Designing a nanobody against a RelE/StbE family toxin

Our target is an addiction module toxin of the RelE/StbE family, from Alphaproteobacteria: MGVPGHQGVKVEYSARARRDLELAEAEMAARSPSGARRVLLRLAKRIHDLVDMPFQGRISRVAGARELVVTRTPYIVFYNVTDDVVTILTVRHAARKPLG

Our starting nanobody is: QVQLQESGGGLVQAGGSLRLSCAASGSISSTSLTTWYRQAPGKQREWVATMDGDGDKKYASSVEGRFTLSRDNAKNTVYLQMNSLKPEDTAVYYCNLFNNFRLYWGQGTQVTVSS

Structure prediction before any mutation:
């Protein structure tokens, strides 16, 4: 239940997630600036969906975390939800290195 | 870093029209998302419509066909044209901007539709 005057859900980023987004943009822009923009837009849309549906991601093997697959990109968003805060923990490229 | 101001609310009779504005100050990314939500007293916040940085638009089924999003990039302003208004559209309407992966909320503008 949301609090009147505040919209409830906040989205925050770990330092790792901020760096991951910057690296993702840089890697894609080296090949195609328009491609990088499309991927960033898809990431933005999927993360924003968490404002309304914070529990849509599947439960991760990382305790307390959920995984949000960003379709038509190679990226997975790792996040948790506590007290109406969605914290983006990391954004990983699925094809580069798997999580241990 | 970004401030939002909604405007354009007011009292209107059923069947009437209003145009809401969401003006942003600051630097707005081409990947930003602008979303309208509404909340009536005692009810949960309801998603109304979203426009993405490409100009693609999505609407809640309850408003589709009656509400239209548009944007003026020179003014950093997104508009919600609300036609064929019904008493059940009565709510405080909030603009939400997701810019550079951060959420910004406006203070809300009241829309009241009398029968």
């Amino acid at each position: 239940m949301g609090v009147p005057g505040h919209q409830g859900v906040k989205v925050e980023y770990s330092a790792r997630a901020r760096r991951d987004l910057e690296l993702a943009e840089a890697e894609m822009a080296a090949r195609s600036p328009s491609g990088a923009r499309r991927v960033l837009l898809r990431l933005a849309k999927r993360i924003h969906d968490l404002v309304d549906m914070p529990f849509q991601g599947r439960i991760s093997r990382v305790a307390g975390a959920r995984e949000l697959v960003v379709t038509r990109t190679p990226y997975i968003v790792f996040y948790n939800v506590t007290d109406d805060v969605v914290t983006i923990l990391t954004v990983r490229h699925a094809a580069r290195k798997p999580l241990g | 870093q970004v401030q939002l101001q909604e405007s354009g609310g007011g009292l209107v009779q059923a069947g009437g029209s209003l145009r809401l504005s969401c003006a942003a100050s600051g630097s707005i990314s081409s990947t930003s998302l602008t979303t309208w939500y509404r909340q009536a007293p005692g009810k949960q916040r309801e998603w109304v419509a979203t426009m993405d940085g490409d100009g693609d638009k999505k609407y809640a089924s309850s408003v589709e066909g009656r509400f239209t999003l548009s944007r003026d990039n020179a003014k950093n302003t997104v508009y919600l044209q609300m036609n064929s208004l019904k008493p059940e559209d009565t709510a405080v309407y909030y603009c939400n901007l997701f810019n550079n992966f951060r959420l910004y909320w406006g203070q809300g503008t009241q829309v009241t539709v009398s029968s």

The site combines a helical surface of the target, including L21, R37, L40, L41, L43, A44, K45, I47, H48, V51 and D52, with strand residues K10, V11 and Y13 and the nearby N-terminal loop. Every structure and binding outcome here comes from computer models, and none is measured. Numbering runs sequentially along each chain, with no antibody scheme. Substitutions are always in the binder, and each mutant is built on the best design so far, the incumbent.

1. We begin with T31S+F101A. In CDR1, T31 rests on target L40 and L41. In CDR3, F101 nestles among target Y13, L21, L40, L43, A44 and I47, and its backbone hydrogen-bonds to Y13. This mutant is predicted to fall far short of the incumbent. No reliable binding arrangement emerges. Alanine probably leaves that hydrophobic pocket empty, though T31S also removes a methyl group.

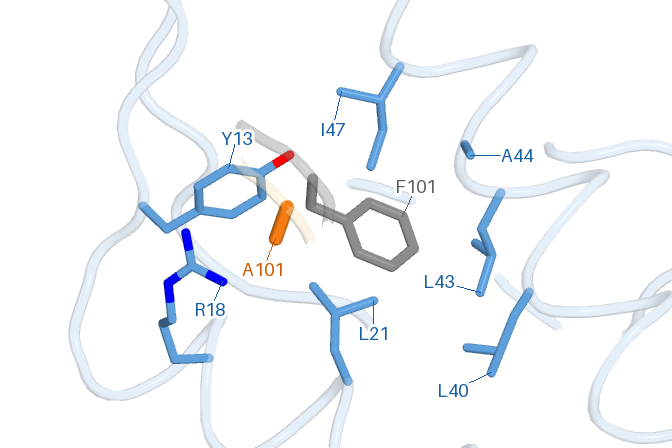
F101A overlaid on the incumbent's pose near target Y13, L21 and I47, with the old side chain gray, the new one orange and target residues blue. These views use one predicted model apiece and draw its polar contacts as dashes; the text follows the consensus of the predictions, so the two can differ.

2. Next is S30W+D54Y. S30 lies against target R37, and D54, in CDR2, forms a salt bridge with the same arginine. The pair makes for a worse predicted binder. W30 reaches target R37 and L40, and Y54 settles on L41, but the salt bridge is gone. The added aromatic packing may not repay the lost charge pairing.

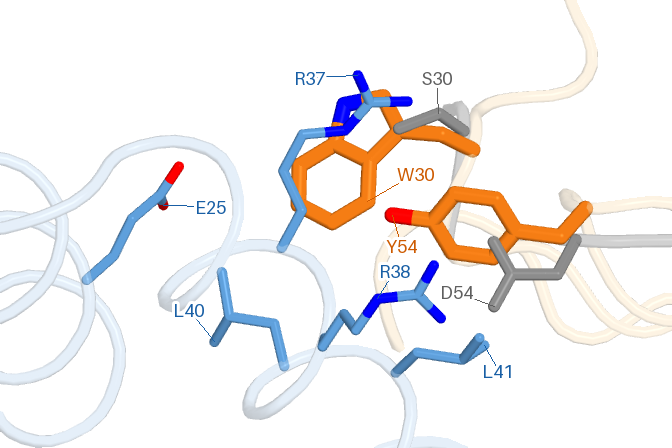
S30W+D54Y beside target R37, L40 and L41.

3. Now take S30G+N100D. S30 touches target R37, while N100 only grazes target R18. For predicted binding, this is strongly detrimental. G30 makes a backbone hydrogen bond to R37, and D100 still only grazes R18. These contacts don't explain so large a drop.

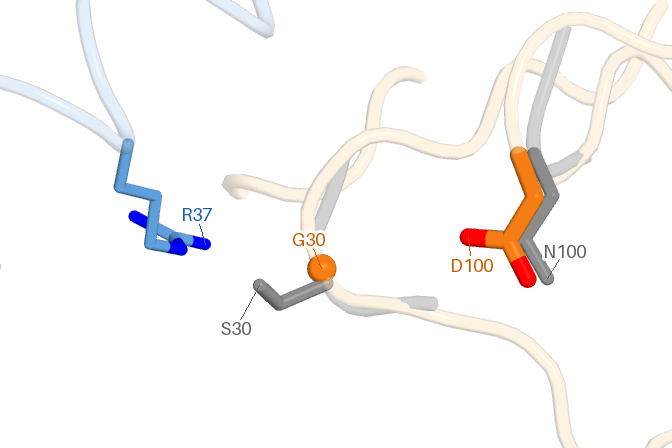
S30G+N100D, shown with target R37.

4. In L33I+R102K, we change a leucine lying against target K45 and H48, and an arginine close to the like charge of target R18. The mutant is expected to underperform the incumbent. I33 adds target A44, and K102 has no lasting contact. Elsewhere, binder T35 and N96 lose target H48, and binder W105 loses target Q7. Isoleucine branches closer to the backbone, which may disturb the fit around H48.

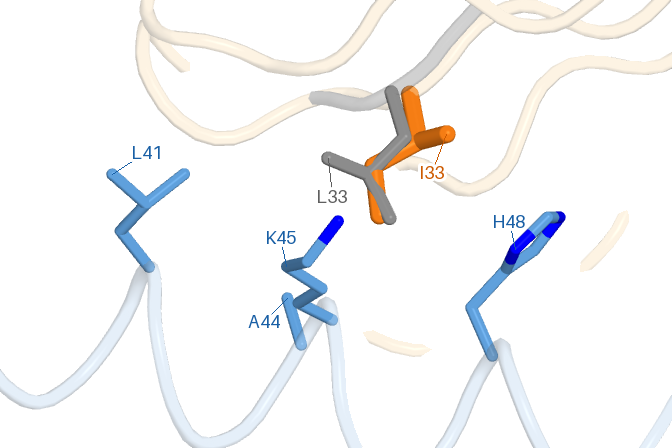
L33I beside target A44, K45 and H48.

5. D54E+F101P changes the aspartate paired with target R37 and the phenylalanine in the pocket. The models make this a much worse binder, and give it no dependable placement. Glutamate keeps the charge, so proline is the likelier culprit: it has no aromatic ring or backbone NH, and it constrains the loop.

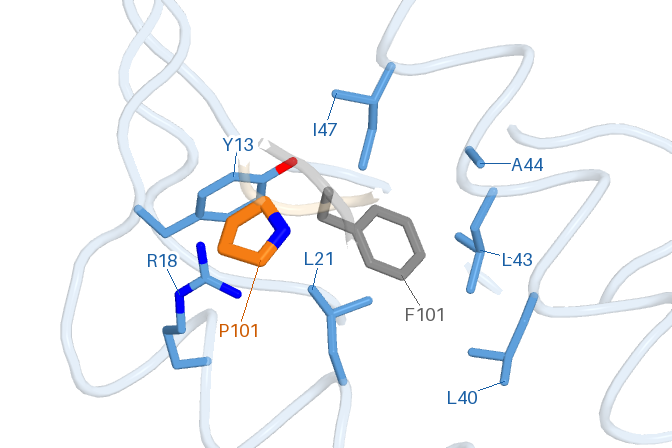
F101P overlaid on the incumbent's pose near target Y13, L21 and I47.

6. With L33Y+D54P, we replace the leucine on target K45 and H48 and the aspartate that bridges to R37. The computed effect is severely detrimental, and the binder's position becomes uncertain. Tyrosine may crowd the helix, while proline removes the charge and could bend CDR2.

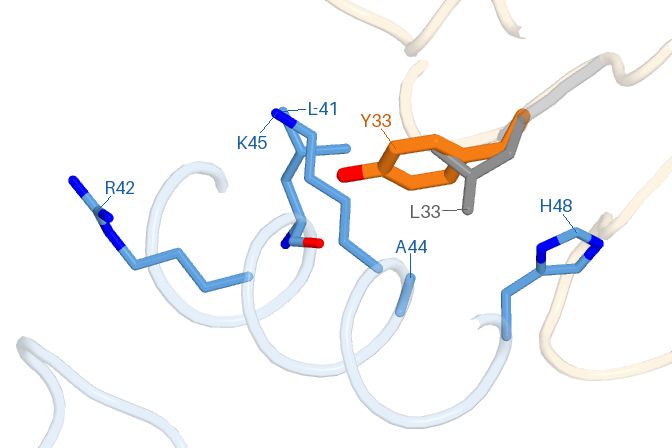
L33Y overlaid on the incumbent's pose near target A44, K45 and H48.

7. G53S+K57I lies in CDR2, where G53 brushes target L41 and K57 has no regular partner. This mutant is predicted to outperform the incumbent, and takes its place. S53 hydrogen-bonds to target R37, while I57 makes no consistent contact. The new hydroxyl is a plausible reason, though we can't separate the substitutions.

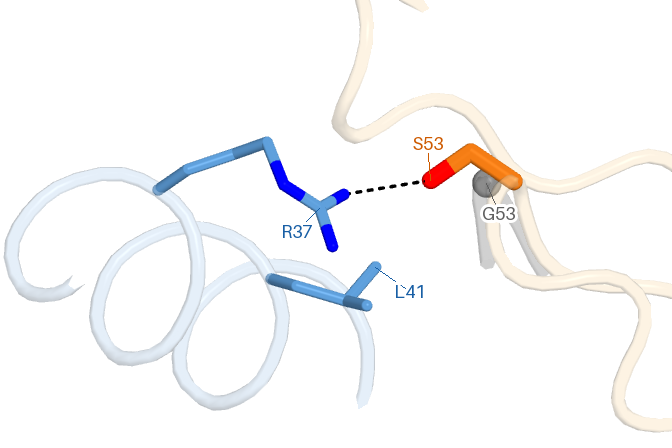
G53S beside target R37 and L41.

8. On that background comes T31I+S32N. T31 now sits against target R37, L40 and L41, and S32 has no stable contact. We get a better predicted binder, and carry both substitutions forward. I31 keeps the same neighbours and N32 skims L41. Binder D54 gains packing on L41, while S30 stops packing on R37. Trading a hydroxyl for hydrocarbon should suit those target leucines, although N32 may contribute too.

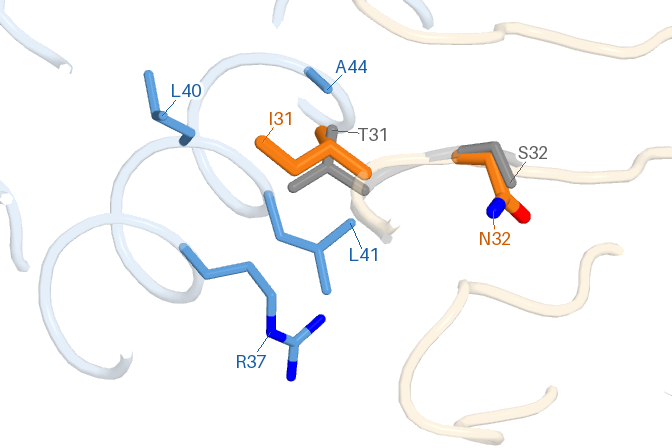
T31I+S32N beside target R37, L40 and L41.

9. Back in CDR3, we have F98Q+L103F. F98 covers target A44, I47 and H48, and L103 meets target V11 and V51. The change is predicted to be highly detrimental. The models offer no convincing complex. Glutamine puts a polar amide on a largely nonpolar surface, and phenylalanine may be too bulky beside the valines.

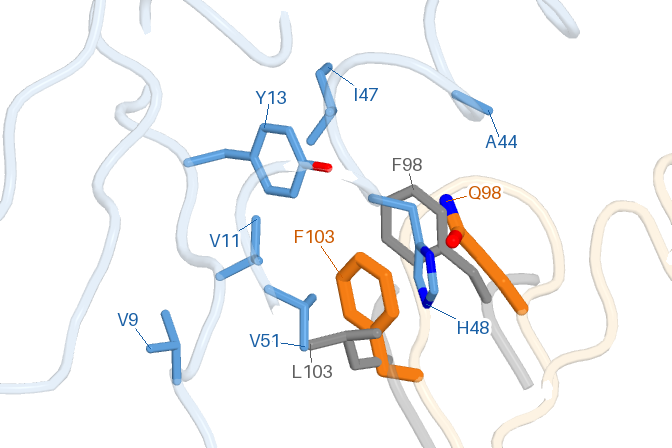
F98Q+L103F overlaid on the incumbent's pose near target V11, I47, H48 and V51.

10. I31Y+L33I alters the CDR1 residues touching target R37, L40 and L41, and K45 and H48, respectively. Its computed standing is far below the incumbent's. Y31 keeps the leucines and hydrogen-bonds to target E25, but leaves R37, where binder S30 resumes packing. I33 again adds A44. Either new shape may fit poorly, but the contacts don't account for the size of the loss.

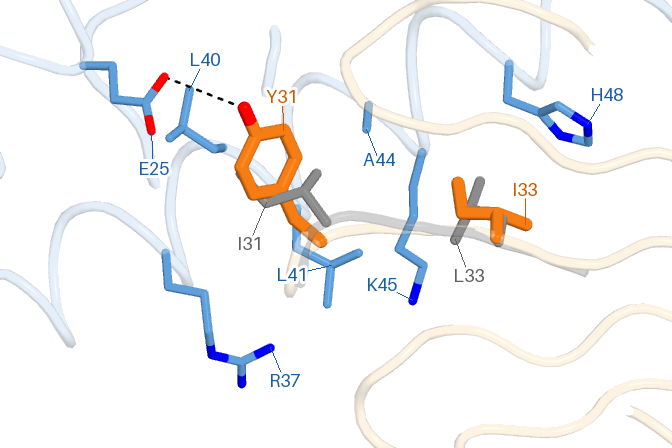
I31Y+L33I near target E25, L40, L41, K45 and H48.

11. Consider F98T+L103N, replacing the ring on target A44, I47 and H48 and the leucine on V11 and V51. This makes a far poorer binder in the models, with no trustworthy pose. Both replacements are more polar, and probably cover this hydrophobic stretch badly.

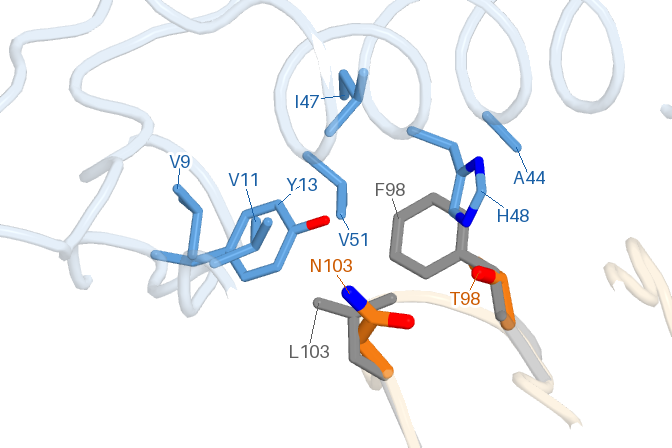
F98T+L103N overlaid on the incumbent's pose near target V11, I47, H48 and V51.

12. L33V+F98L shrinks two side chains that meet at target H48, with L33 also on K45 and F98 on A44 and I47. Predicted binding suffers greatly. V33 keeps only K45 and L98 loses I47, although binder L103 picks up H48. Hydrophobicity alone seems insufficient, and reach and shape probably matter too.

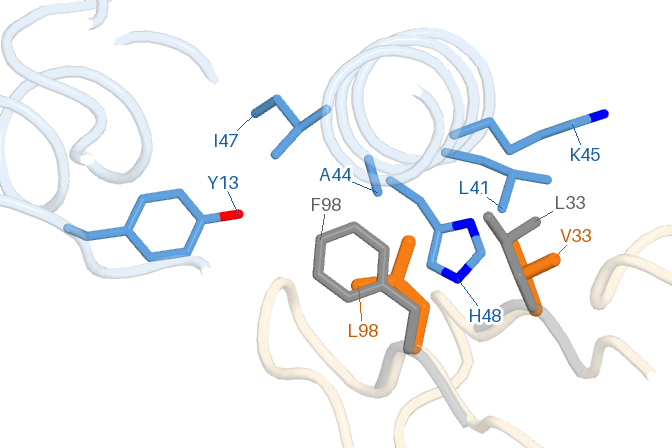
L33V+F98L beside target A44, K45, I47 and H48.

13. S53G+N99V restores glycine at 53, where serine now only lightly touches target R37 and L41, and changes N99, which has no persistent contact. The mutant is predicted to trail the incumbent badly. Neither new residue engages the target, and binder D54 loses L41. S53 may help position CDR2, or N99 may support CDR3 from within.

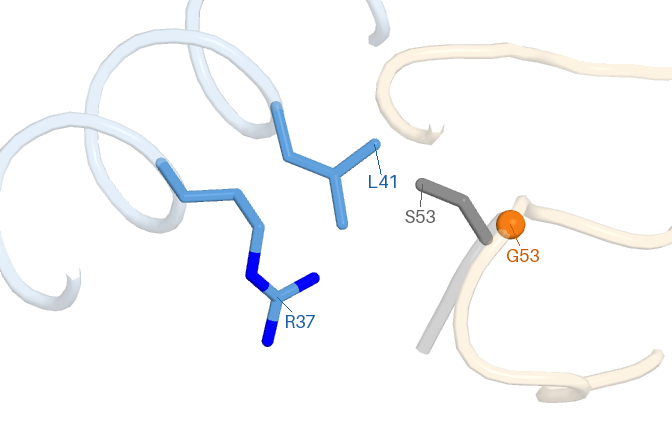
S53G near target R37 and L41.

14. In T35I+F98Y, both original residues touch target H48, and F98 also lies on A44 and I47. The result is a much weaker predicted binder, which the models cannot place with confidence. Both replacements are larger and could crowd this patch, and the tyrosine hydroxyl may be costly to bury.

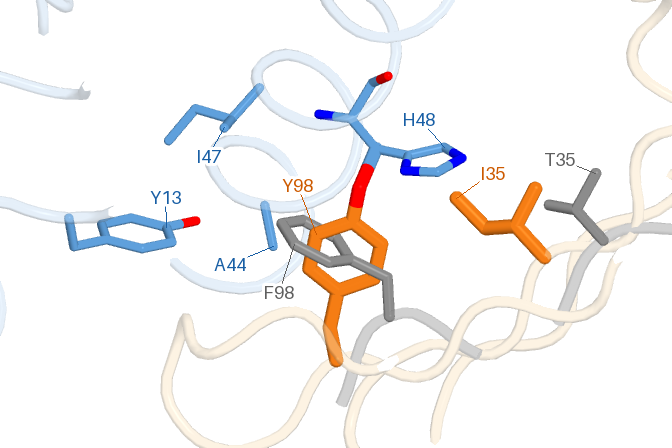
T35I+F98Y overlaid on the incumbent's pose near target A44, I47 and H48.

15. Now D52F+F101Y. Binder D52 touches target L41 and forms a salt bridge with K45, while F101 occupies the pocket. The modelled effect is sharply detrimental, and the binder shifts. Y101 moves toward target R18 and E22 and hydrogen-bonds to E25, keeping L21 and L40 but leaving Y13 and I47. F52 lies on target K45 and H48. Binder D54 pairs with K45 and binder T50 engages H48, but binder Y37 loses its hydrogen bond to target D52. Both the lost charge and the added hydroxyl could drive this rearrangement.

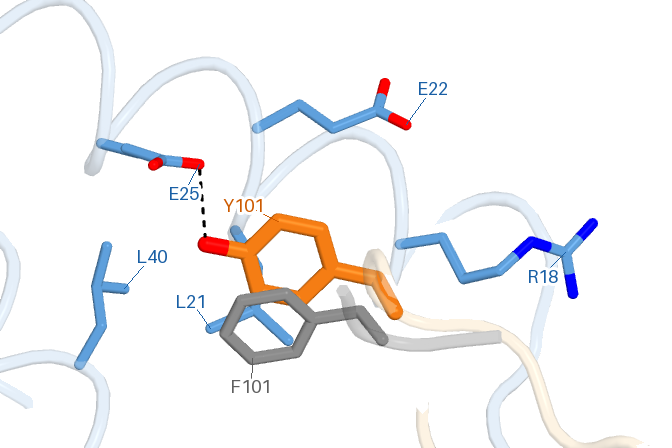
F101Y near target R18, L21, E22 and E25, with the old binder overlaid on the new pose.

16. N32F+F101H changes the asparagine at the edge of target L41 and the phenylalanine between target Y13 and the helices. We expect it to underperform the incumbent by a wide margin. F32 gains target L40, L41 and A44, but binder I31 loses both leucines and S30 loses its backbone bond to R37. H101 merely brushes target Y13 and E22. Histidine is probably too polar for the pocket, and F32 may displace its neighbour.

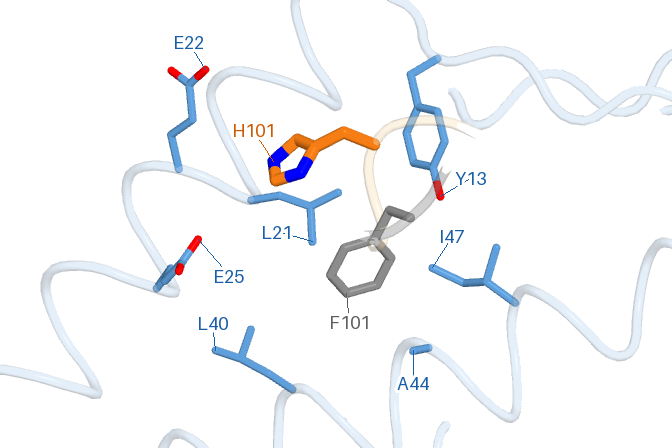
F101H near target Y13, L21, E22 and I47.

The best design is therefore mutant 8, carrying T31I+S32N+G53S+K57I. It is predicted to bind better than the start, with a confidently modelled interface: QVQLQESGGGLVQAGGSLRLSCAASGSISSINLTTWYRQAPGKQREWVATMDSDGDIKYASSVEGRFTLSRDNAKNTVYLQMNSLKPEDTAVYYCNLFNNFRLYWGQGTQVTVSS

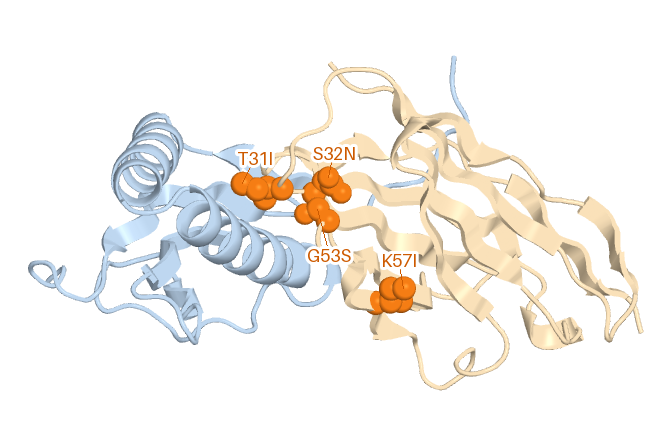
The final complex, with the target pale blue, the binder pale orange and side chains that differ from the start as orange spheres.

So what does this target want? Substitutions came in pairs, so preferences at single positions are inferences. The predictions favor a hydrophobic core from CDR3: phenylalanine at 101 in the pocket beside target Y13, phenylalanine at 98 over target A44, I47 and H48, and leucine at 103 against target V11 and V51. In CDR1, they favor isoleucine at 31 on target L40 and L41, alongside N32, and leucine at 33 on target K45 and H48.

Around that core, they favor complementary polar groups. Binder D54 pairs with target R37, with a serine next door at 53, and binder D52 and D56 pair with target K45. Binder T35 and N96 hold target H48, while framework Y37 and R45 meet target D52.

The predictions argue against shrinking either phenylalanine or making it more polar, even by one hydroxyl, against reshaping L33, and against trading salt bridges for aromatic bulk. A new contact is a poor bargain if it unsettles the ones already there.